The target is the ferrous iron-sensing transcriptional regulator FeoC from Sodalis.

Target sequence: MQLRDALELMGQADARALSLRLRLPQAMAAAMLERLEMMGQAERMTGDDTTAGACRACSRSARCRLPCYRLRSPAA

Starting nanobody sequence, numbered sequentially: EVQLLESGGGEVQPGGSLRLSCAASGFTVRDYFMSWYRQAPGKQREWVSVILTGGSIDYAESVKGRFTISRDNAKNTLYLQMSSLRAEDTAVYYCAKWVFDAGHLTAYWGQGTLVTVKP

Predicted structure:
């Protein structure tokens, strides 16, 4: 099981969506997303970019504040 | 060599308590995400609790308020204190070490310890 593969397939995800899909604790999914960001492999999405895909449920809720991530495109 | 040895399972009445232990060798439990999972007969294995390297803890909703995960770094041991046990808690409980390297997530499992809550 690879978290990168799940994020690639979903396009974008927050920790809640990854927790549900991968059957992992949400806190663990959140920590792994932060590590991917620190490693330069994932990036946080901002603004209206979070209204689609697996981040939609959280982005439409006033009570949900989870960061939304996608895989970072390789750059030269 | 990584080894995880669960113990402390047994039979208990509803409302009872048990403490599960996971003795680890070949690595330091503090340095890894550690978790408890369980698998009831005929069901998929499900997560119960996790403790992160920084000490943050999470629980599945079905066990919040009844189960407590902890670790003893001096003994290199992970614990699950279970209380207010119910019939639906009957399962084999597994300790897991998680390794996250280069976007690759790998789990190392113990052999499990059986918890039976009598109806």
């Amino acid at each position: 099981m690879q978290l990168r593969d799940a994020l690639e397939l979903m396009g974008q995800a927050d920790a809640r969506a990854l927790s549900l899909r991968l059957r992992l604790p949400q806190a663990m999914a959140a920590a792994m997303l932060e590590r991917l960001e620190m490693m330069g492999q994932a990036e946080r999405m901002t603004g209206d970019d979070t209204t689609a895909g697996a981040c939609r449920a959280c982005s439409r809720s006033a009570r949900c504040r989870l960061p939304c991530y996608r895989l970072r495109s390789p750059a030269a | 060599e990584v080894q995880l040895l669960e113990s402390g399972g047994g039979e208990v009445q509803p409302g009872g308590s048990l403490r599960l232990s996971c003795a680890a060798s070949g690595f330091t439990v503090r340095d890894y995400f550690m978790s408890w999972y369980r698998q009831a007969p005929g069901k998929q294995r499900e997560w119960v609790s996790v403790i992160l390297t920084g000490g943050s803890i999470d629980y599945a909703e079905s066990v919040k308020g009844r189960f407590t995960i902890s670790r003893d770094n001096a003994k290199n041991t992970l614990y699950l204190q279970m209380s207010s046990l119910r019939a639906e808690d009957t399962a084999v409980y597994y300790c897991a070490k998680w390794v996250f390297d280069a976007g690759h997530l790998t789990a190392y499992w113990g052999q499990g310890t059986l918890v039976t809550v009598k109806p």

All structures and binding outcomes described here are computed predictions, not measurements.

## Design 1

Once F33W+D58E+F100W+H104Y is introduced into the starting binder, the predicted interaction strengthens greatly. In CDR1, W33 keeps the contacts with target M28 and A31 and also reaches M32. In CDR2, the longer E58 hydrogen-bonds to the backbone of target Q26 and A27, where D58 reaches only A27. In CDR3, W100 covers target M32, R35 and L36 as F100 does, while Y104 stays against target Q2 but loses the histidine's hydrogen bond. The backbone of binder L105 gains a bond to Q2. No replacement can be credited individually, and all four carry forward as the reference, the best design so far.

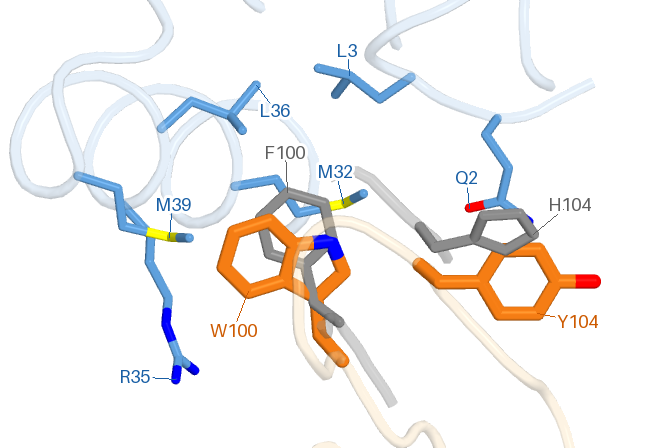
F100W+H104Y beside target Q2, M32, R35 and L36, with old side chains gray, new ones orange and target residues blue. Throughout, dashed lines are the polar contacts of just the one model drawn; a bond that most other predictions lack is treated as absent in the text.

## Design 2

With W33F+E58V+G103D+L105V, modelled binding falls far below the reference, and no reliable complex is predicted. V58 cannot make glutamate's side-chain hydrogen bonds, F33 and V105 offer less surface to the region around target M32, and D103 adds a charge near target Q2. Any of these could contribute.

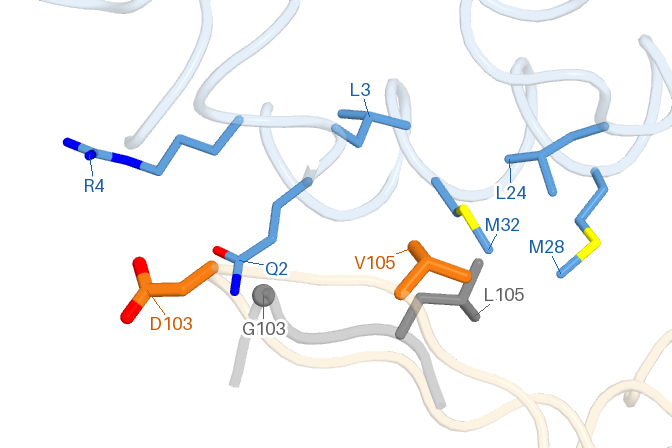
G103D+L105V beside target Q2, L24, M28 and M32.

## Design 3

V50I is predicted to be a strongly affinity-reducing replacement. In the reference, V50 of CDR2 rests against target P25 and M28. The variant cannot be placed with confidence, which suggests that this site has no room for even one more carbon.

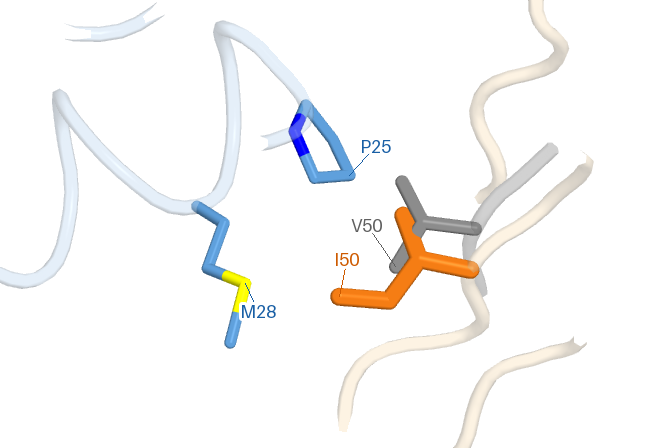
V50I beside target P25 and M28.

## Design 4

In this binder, W33F+G54K+E58D+W100I sharply reduces predicted binding and leaves the binding mode uncertain. It shrinks the side chains facing target M28 and A27, removes the aromatic ring from target M32, R35 and L36, and adds lysine at a position with no steady contact. Reduced reach and packing are plausible causes, but the effects cannot be separated.

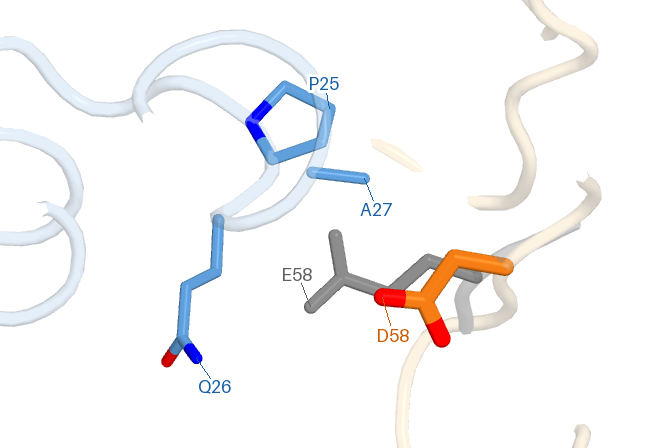
E58D beside target P25, Q26 and A27.

## Design 5

For variant L105F, computed affinity is much lower than that of the reference. Binder L105 lies against target L24 and M32 while its backbone bonds to target Q2. Phenylalanine gives no dependable pose; although hydrophobic, its rigid ring may not fit the space that leucine fills.

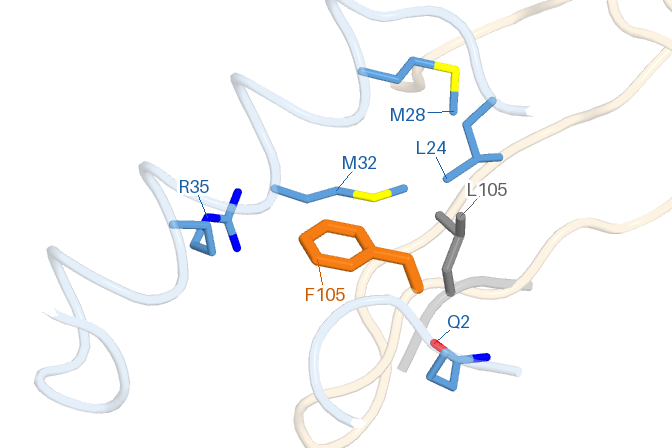
L105F beside target Q2, L24, M28 and M32.

## Design 6

W98F yields a binder predicted to hold the target more tightly, and it becomes the reference. Either ring at this CDR3 position touches target L24 and M28. Elsewhere, binder W33 gains contact with target R35, and binder V50 loses contact with target M28. The smaller ring may let the surfaces settle together better, although the contacts alone do not establish this.

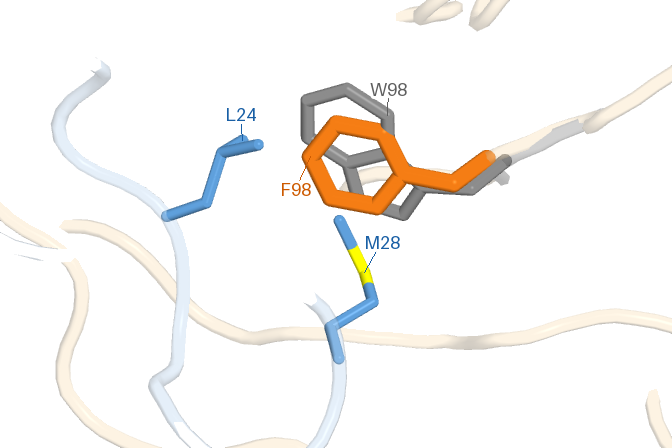
W98F beside target L24 and M28.

## Design 7

Once W33F is introduced alone, the modelled interaction weakens greatly. W33 spans target M28, A31, M32 and R35, whereas F33 retains only M28 and A31. This isolates the contribution of tryptophan, whose larger ring system appears necessary to reach farther along the target helix.

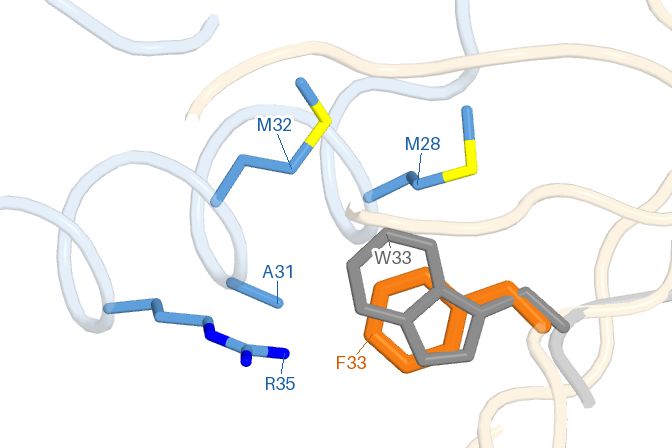
W33F beside target M28, A31, M32 and R35.

## Design 8

After F98Y, predicted binding moves steeply downward from the reference, with no well-defined complex. Tyrosine adds a hydroxyl to the ring that meets target L24 and M28. Burying that polar group against nonpolar side chains is probably costly.

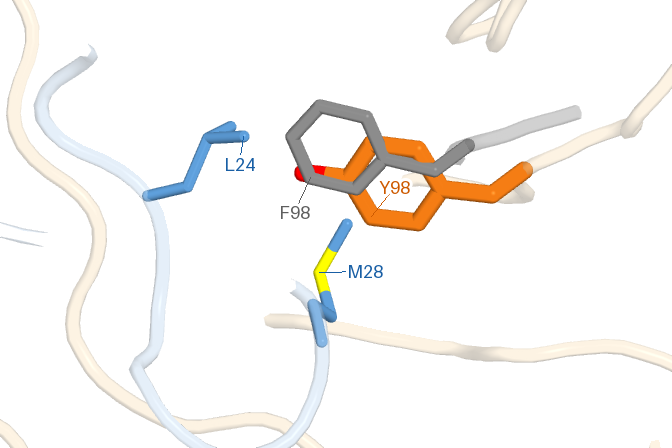
F98Y beside target L24 and M28.

## Design 9

L52K is, by prediction, a severely affinity-reducing change. L52 of CDR2 sits against target A27, and the variant has no reliable placement. A charged lysine is likely a poor partner for alanine's methyl group, which offers nothing to compensate for lost hydration.

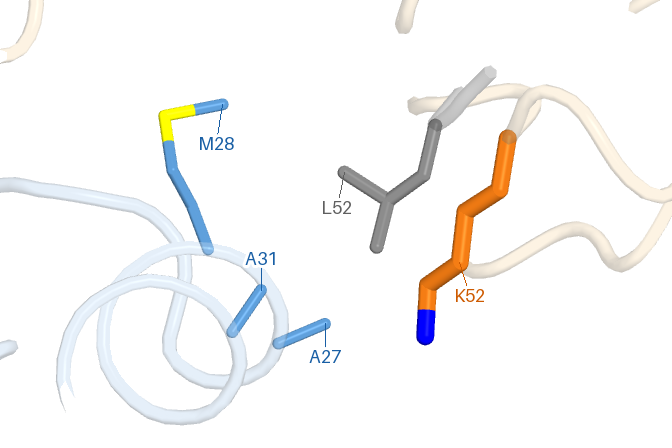
L52K beside target A27, M28 and A31.

## Design 10

The combination W33F+E58D+F98Y+W100F greatly reduces computed binding. F33 loses target M32 and R35, D58 only grazes target Q26 and A27 without bonding to them, and Y98 loses target L24. F100 keeps the contacts of tryptophan. Binder framework residues Y37 and W47 also lose their hydrogen bonds to the target backbone, although binder Y104 gains one to target R4. The result agrees with the separate effects of W33F and F98Y.

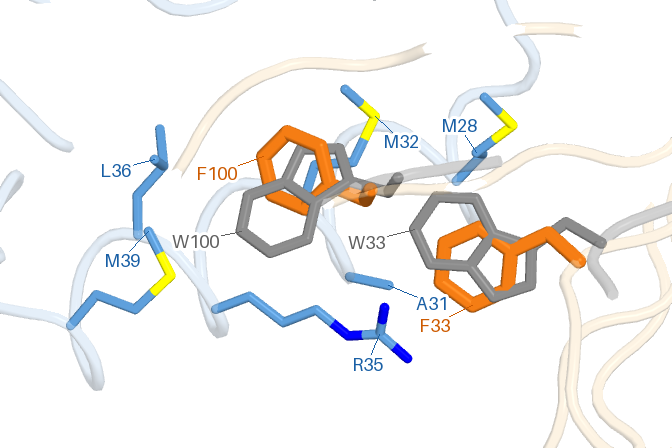
W33F+W100F beside target M28, A31, M32, R35 and L36.

## Design 11

Variant L105W has a predicted affinity far below that of the reference. The leucine contacts target L24, M28 and M32, whereas tryptophan leaves the pose unresolved. Together with L105F, this suggests a site too confined for aromatic side chains.

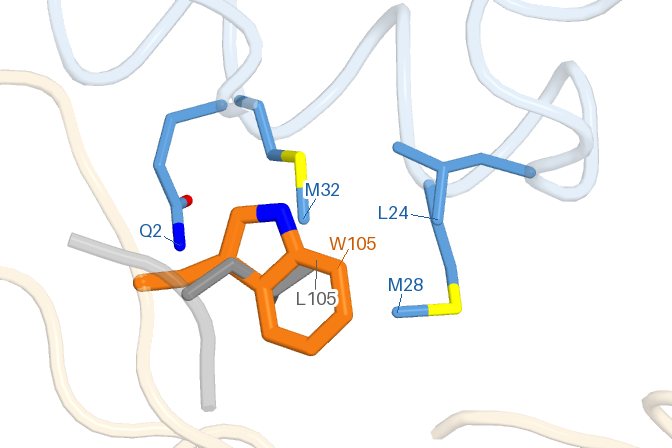
L105W beside target Q2, L24, M28 and M32.

## Design 12

E58Q yields a binder predicted to be about equivalent to the reference, which keeps E58. Glutamine preserves the hydrogen bonds to the backbone of target Q26 and A27, though it packs only against A27. Length and hydrogen bonding therefore seem to matter more here than negative charge.

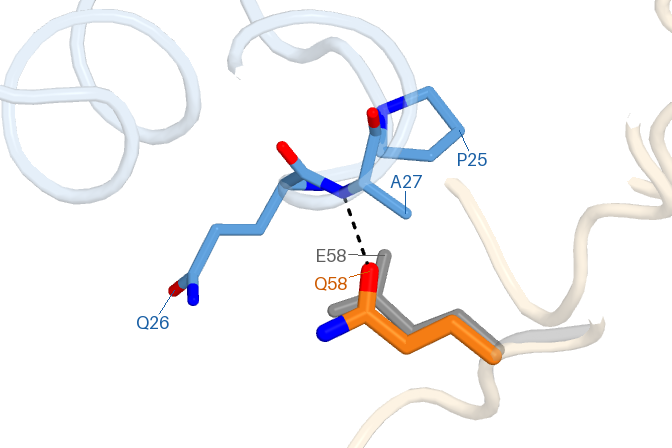
E58Q beside target P25, Q26 and A27.

## Design 13

With S35K in place, the predicted interaction becomes much weaker. S35 of CDR1 only brushes target P25, so lost contacts do not explain the result. No trustworthy pose emerges, perhaps because a long, charged side chain cannot be accommodated where serine sits.

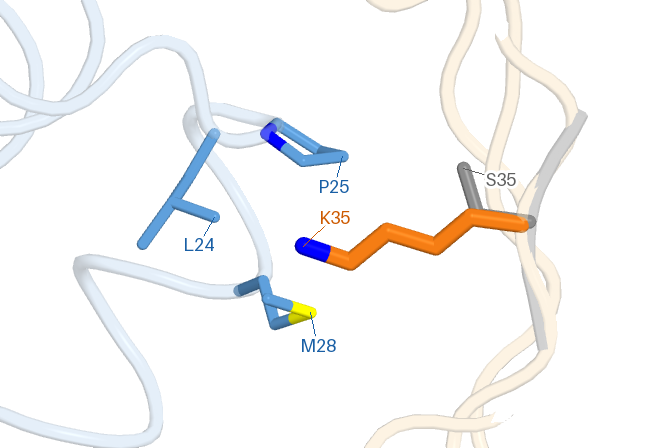
S35K laid onto the reference pose, beside target L24, P25 and M28.

## Design 14

Per the model, binding after E58T moves downward relative to the reference. Threonine still touches target A27 but loses the hydrogen bonds to the backbone of Q26 and A27. Although polar, it is apparently too short to reach the start of this target helix as glutamate and glutamine do.

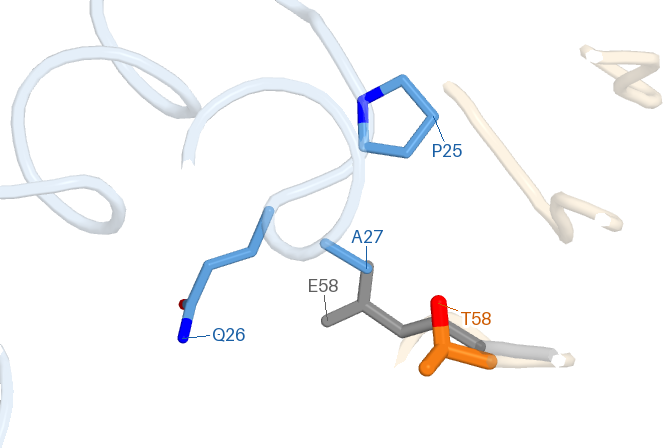
E58T beside target P25, Q26 and A27.

## Design 15

W33F+V99D+W100F+T106Y is a strongly affinity-reducing combination in the model. F33 retains only target M28, while F100 keeps target M32, R35 and L36. Binder positions 99 and 106 make no steady contact before or after. Binder W47 loses its hold on target L24 and binder E58 its packing against target Q26, while binder Y104 gains a hydrogen bond to target R4. W33F could account for much of the decline, but the other replacements are not isolated.

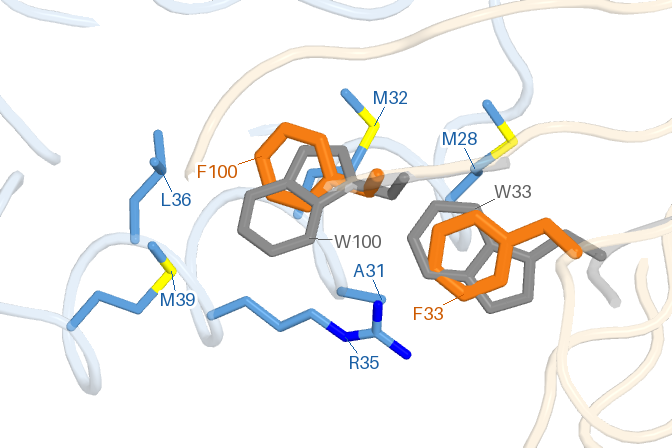
W33F+W100F beside target M28, M32, R35 and L36.

## Design 16

In this binder, F98V drastically reduces predicted binding, and no confident arrangement is found. Valine is nonpolar but short and branched, and probably cannot fill the space that the phenyl ring occupies against target L24 and M28.

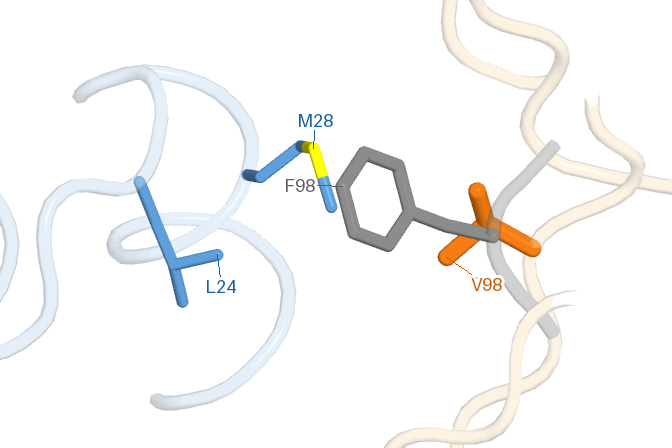
F98V beside target L24 and M28.

## Design 17

For variant W100Y, predicted affinity increases, and this design becomes the reference. Tyrosine lies against target M32, R35 and L36 just as tryptophan does, so the contacts do not explain the gain. A smaller ring with a polar tip may better suit a patch that mixes nonpolar side chains with arginine.

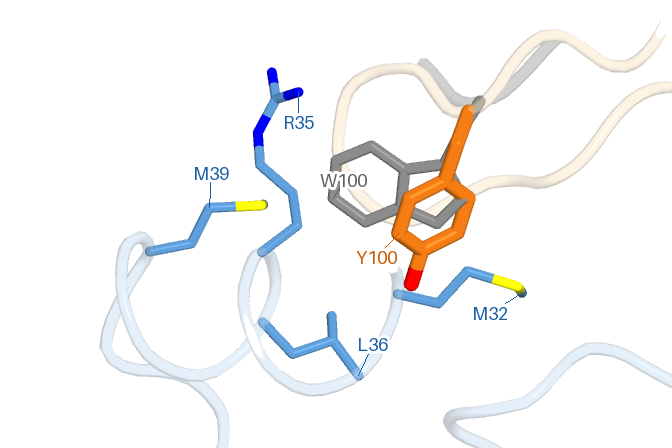
W100Y beside target M32, R35, L36 and M39.

## Design 18

F98M is expected to yield a much looser binder than the reference, and its pose is uncertain. Methionine is hydrophobic and similar to phenylalanine in length, but its flexible chain presumably cannot replace the flat face presented to target L24 and M28.

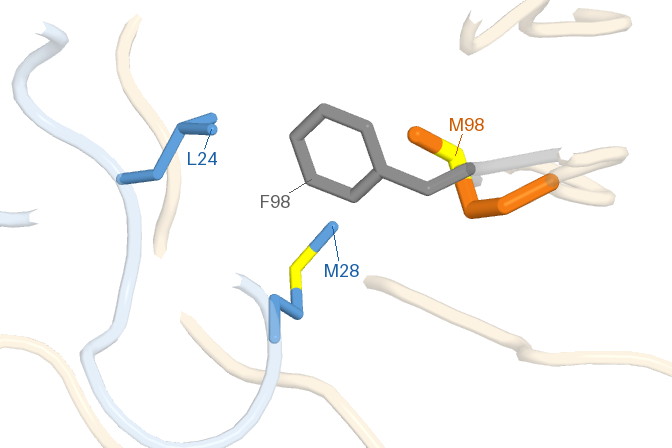
F98M beside target L24 and M28.

## Final design and target preferences

The best design overall is Design 17, which carries F33W+D58E+W98F+F100Y+H104Y and is predicted to bind far better than the starting nanobody.

Final sequence: EVQLLESGGGEVQPGGSLRLSCAASGFTVRDYWMSWYRQAPGKQREWVSVILTGGSIEYAESVKGRFTISRDNAKNTLYLQMSSLRAEDTAVYYCAKFVYDAGYLTAYWGQGTLVTVKP

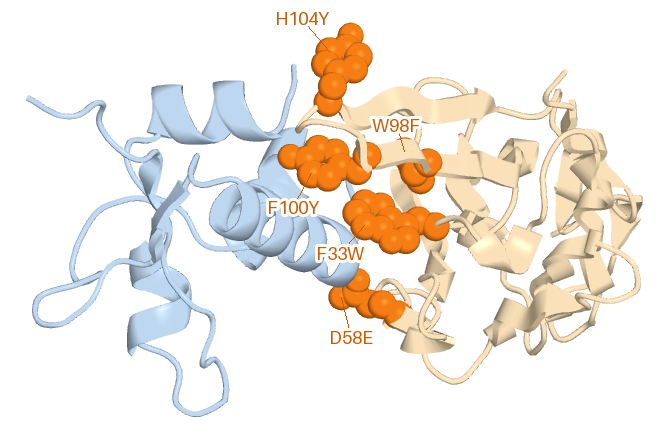
The final complex, with the target pale blue, the binder pale orange and side chains that differ from the start as orange spheres.

The predictions favor a closely fitted, largely nonpolar surface over target L24, P25 and the helical face from A27 to L36. On the binder, position 33 does best with tryptophan, position 98 with phenylalanine, and position 100 with tyrosine rather than tryptophan. V50, L52 and L105 supply the aliphatic packing around these rings.

Hydrogen bonds border this surface. Binder position 58 favors a long acceptor, glutamate or glutamine, that reaches the backbone of target Q26 and A27. In the framework, which is not varied, Y37 and Q44 bond to target R23 and W47 to the backbone of target L24. The backbone of binder L105 bonds to target Q2, which also touches binder Y104.

The predictions disfavor extra bulk at binder positions 50 and 105, lysine at 35 or 52, a smaller ring at 33, threonine at 58, and a hydroxyl-bearing or nonaromatic side chain at 98. Hydrophobicity alone appears insufficient, since each position also selects for size and shape.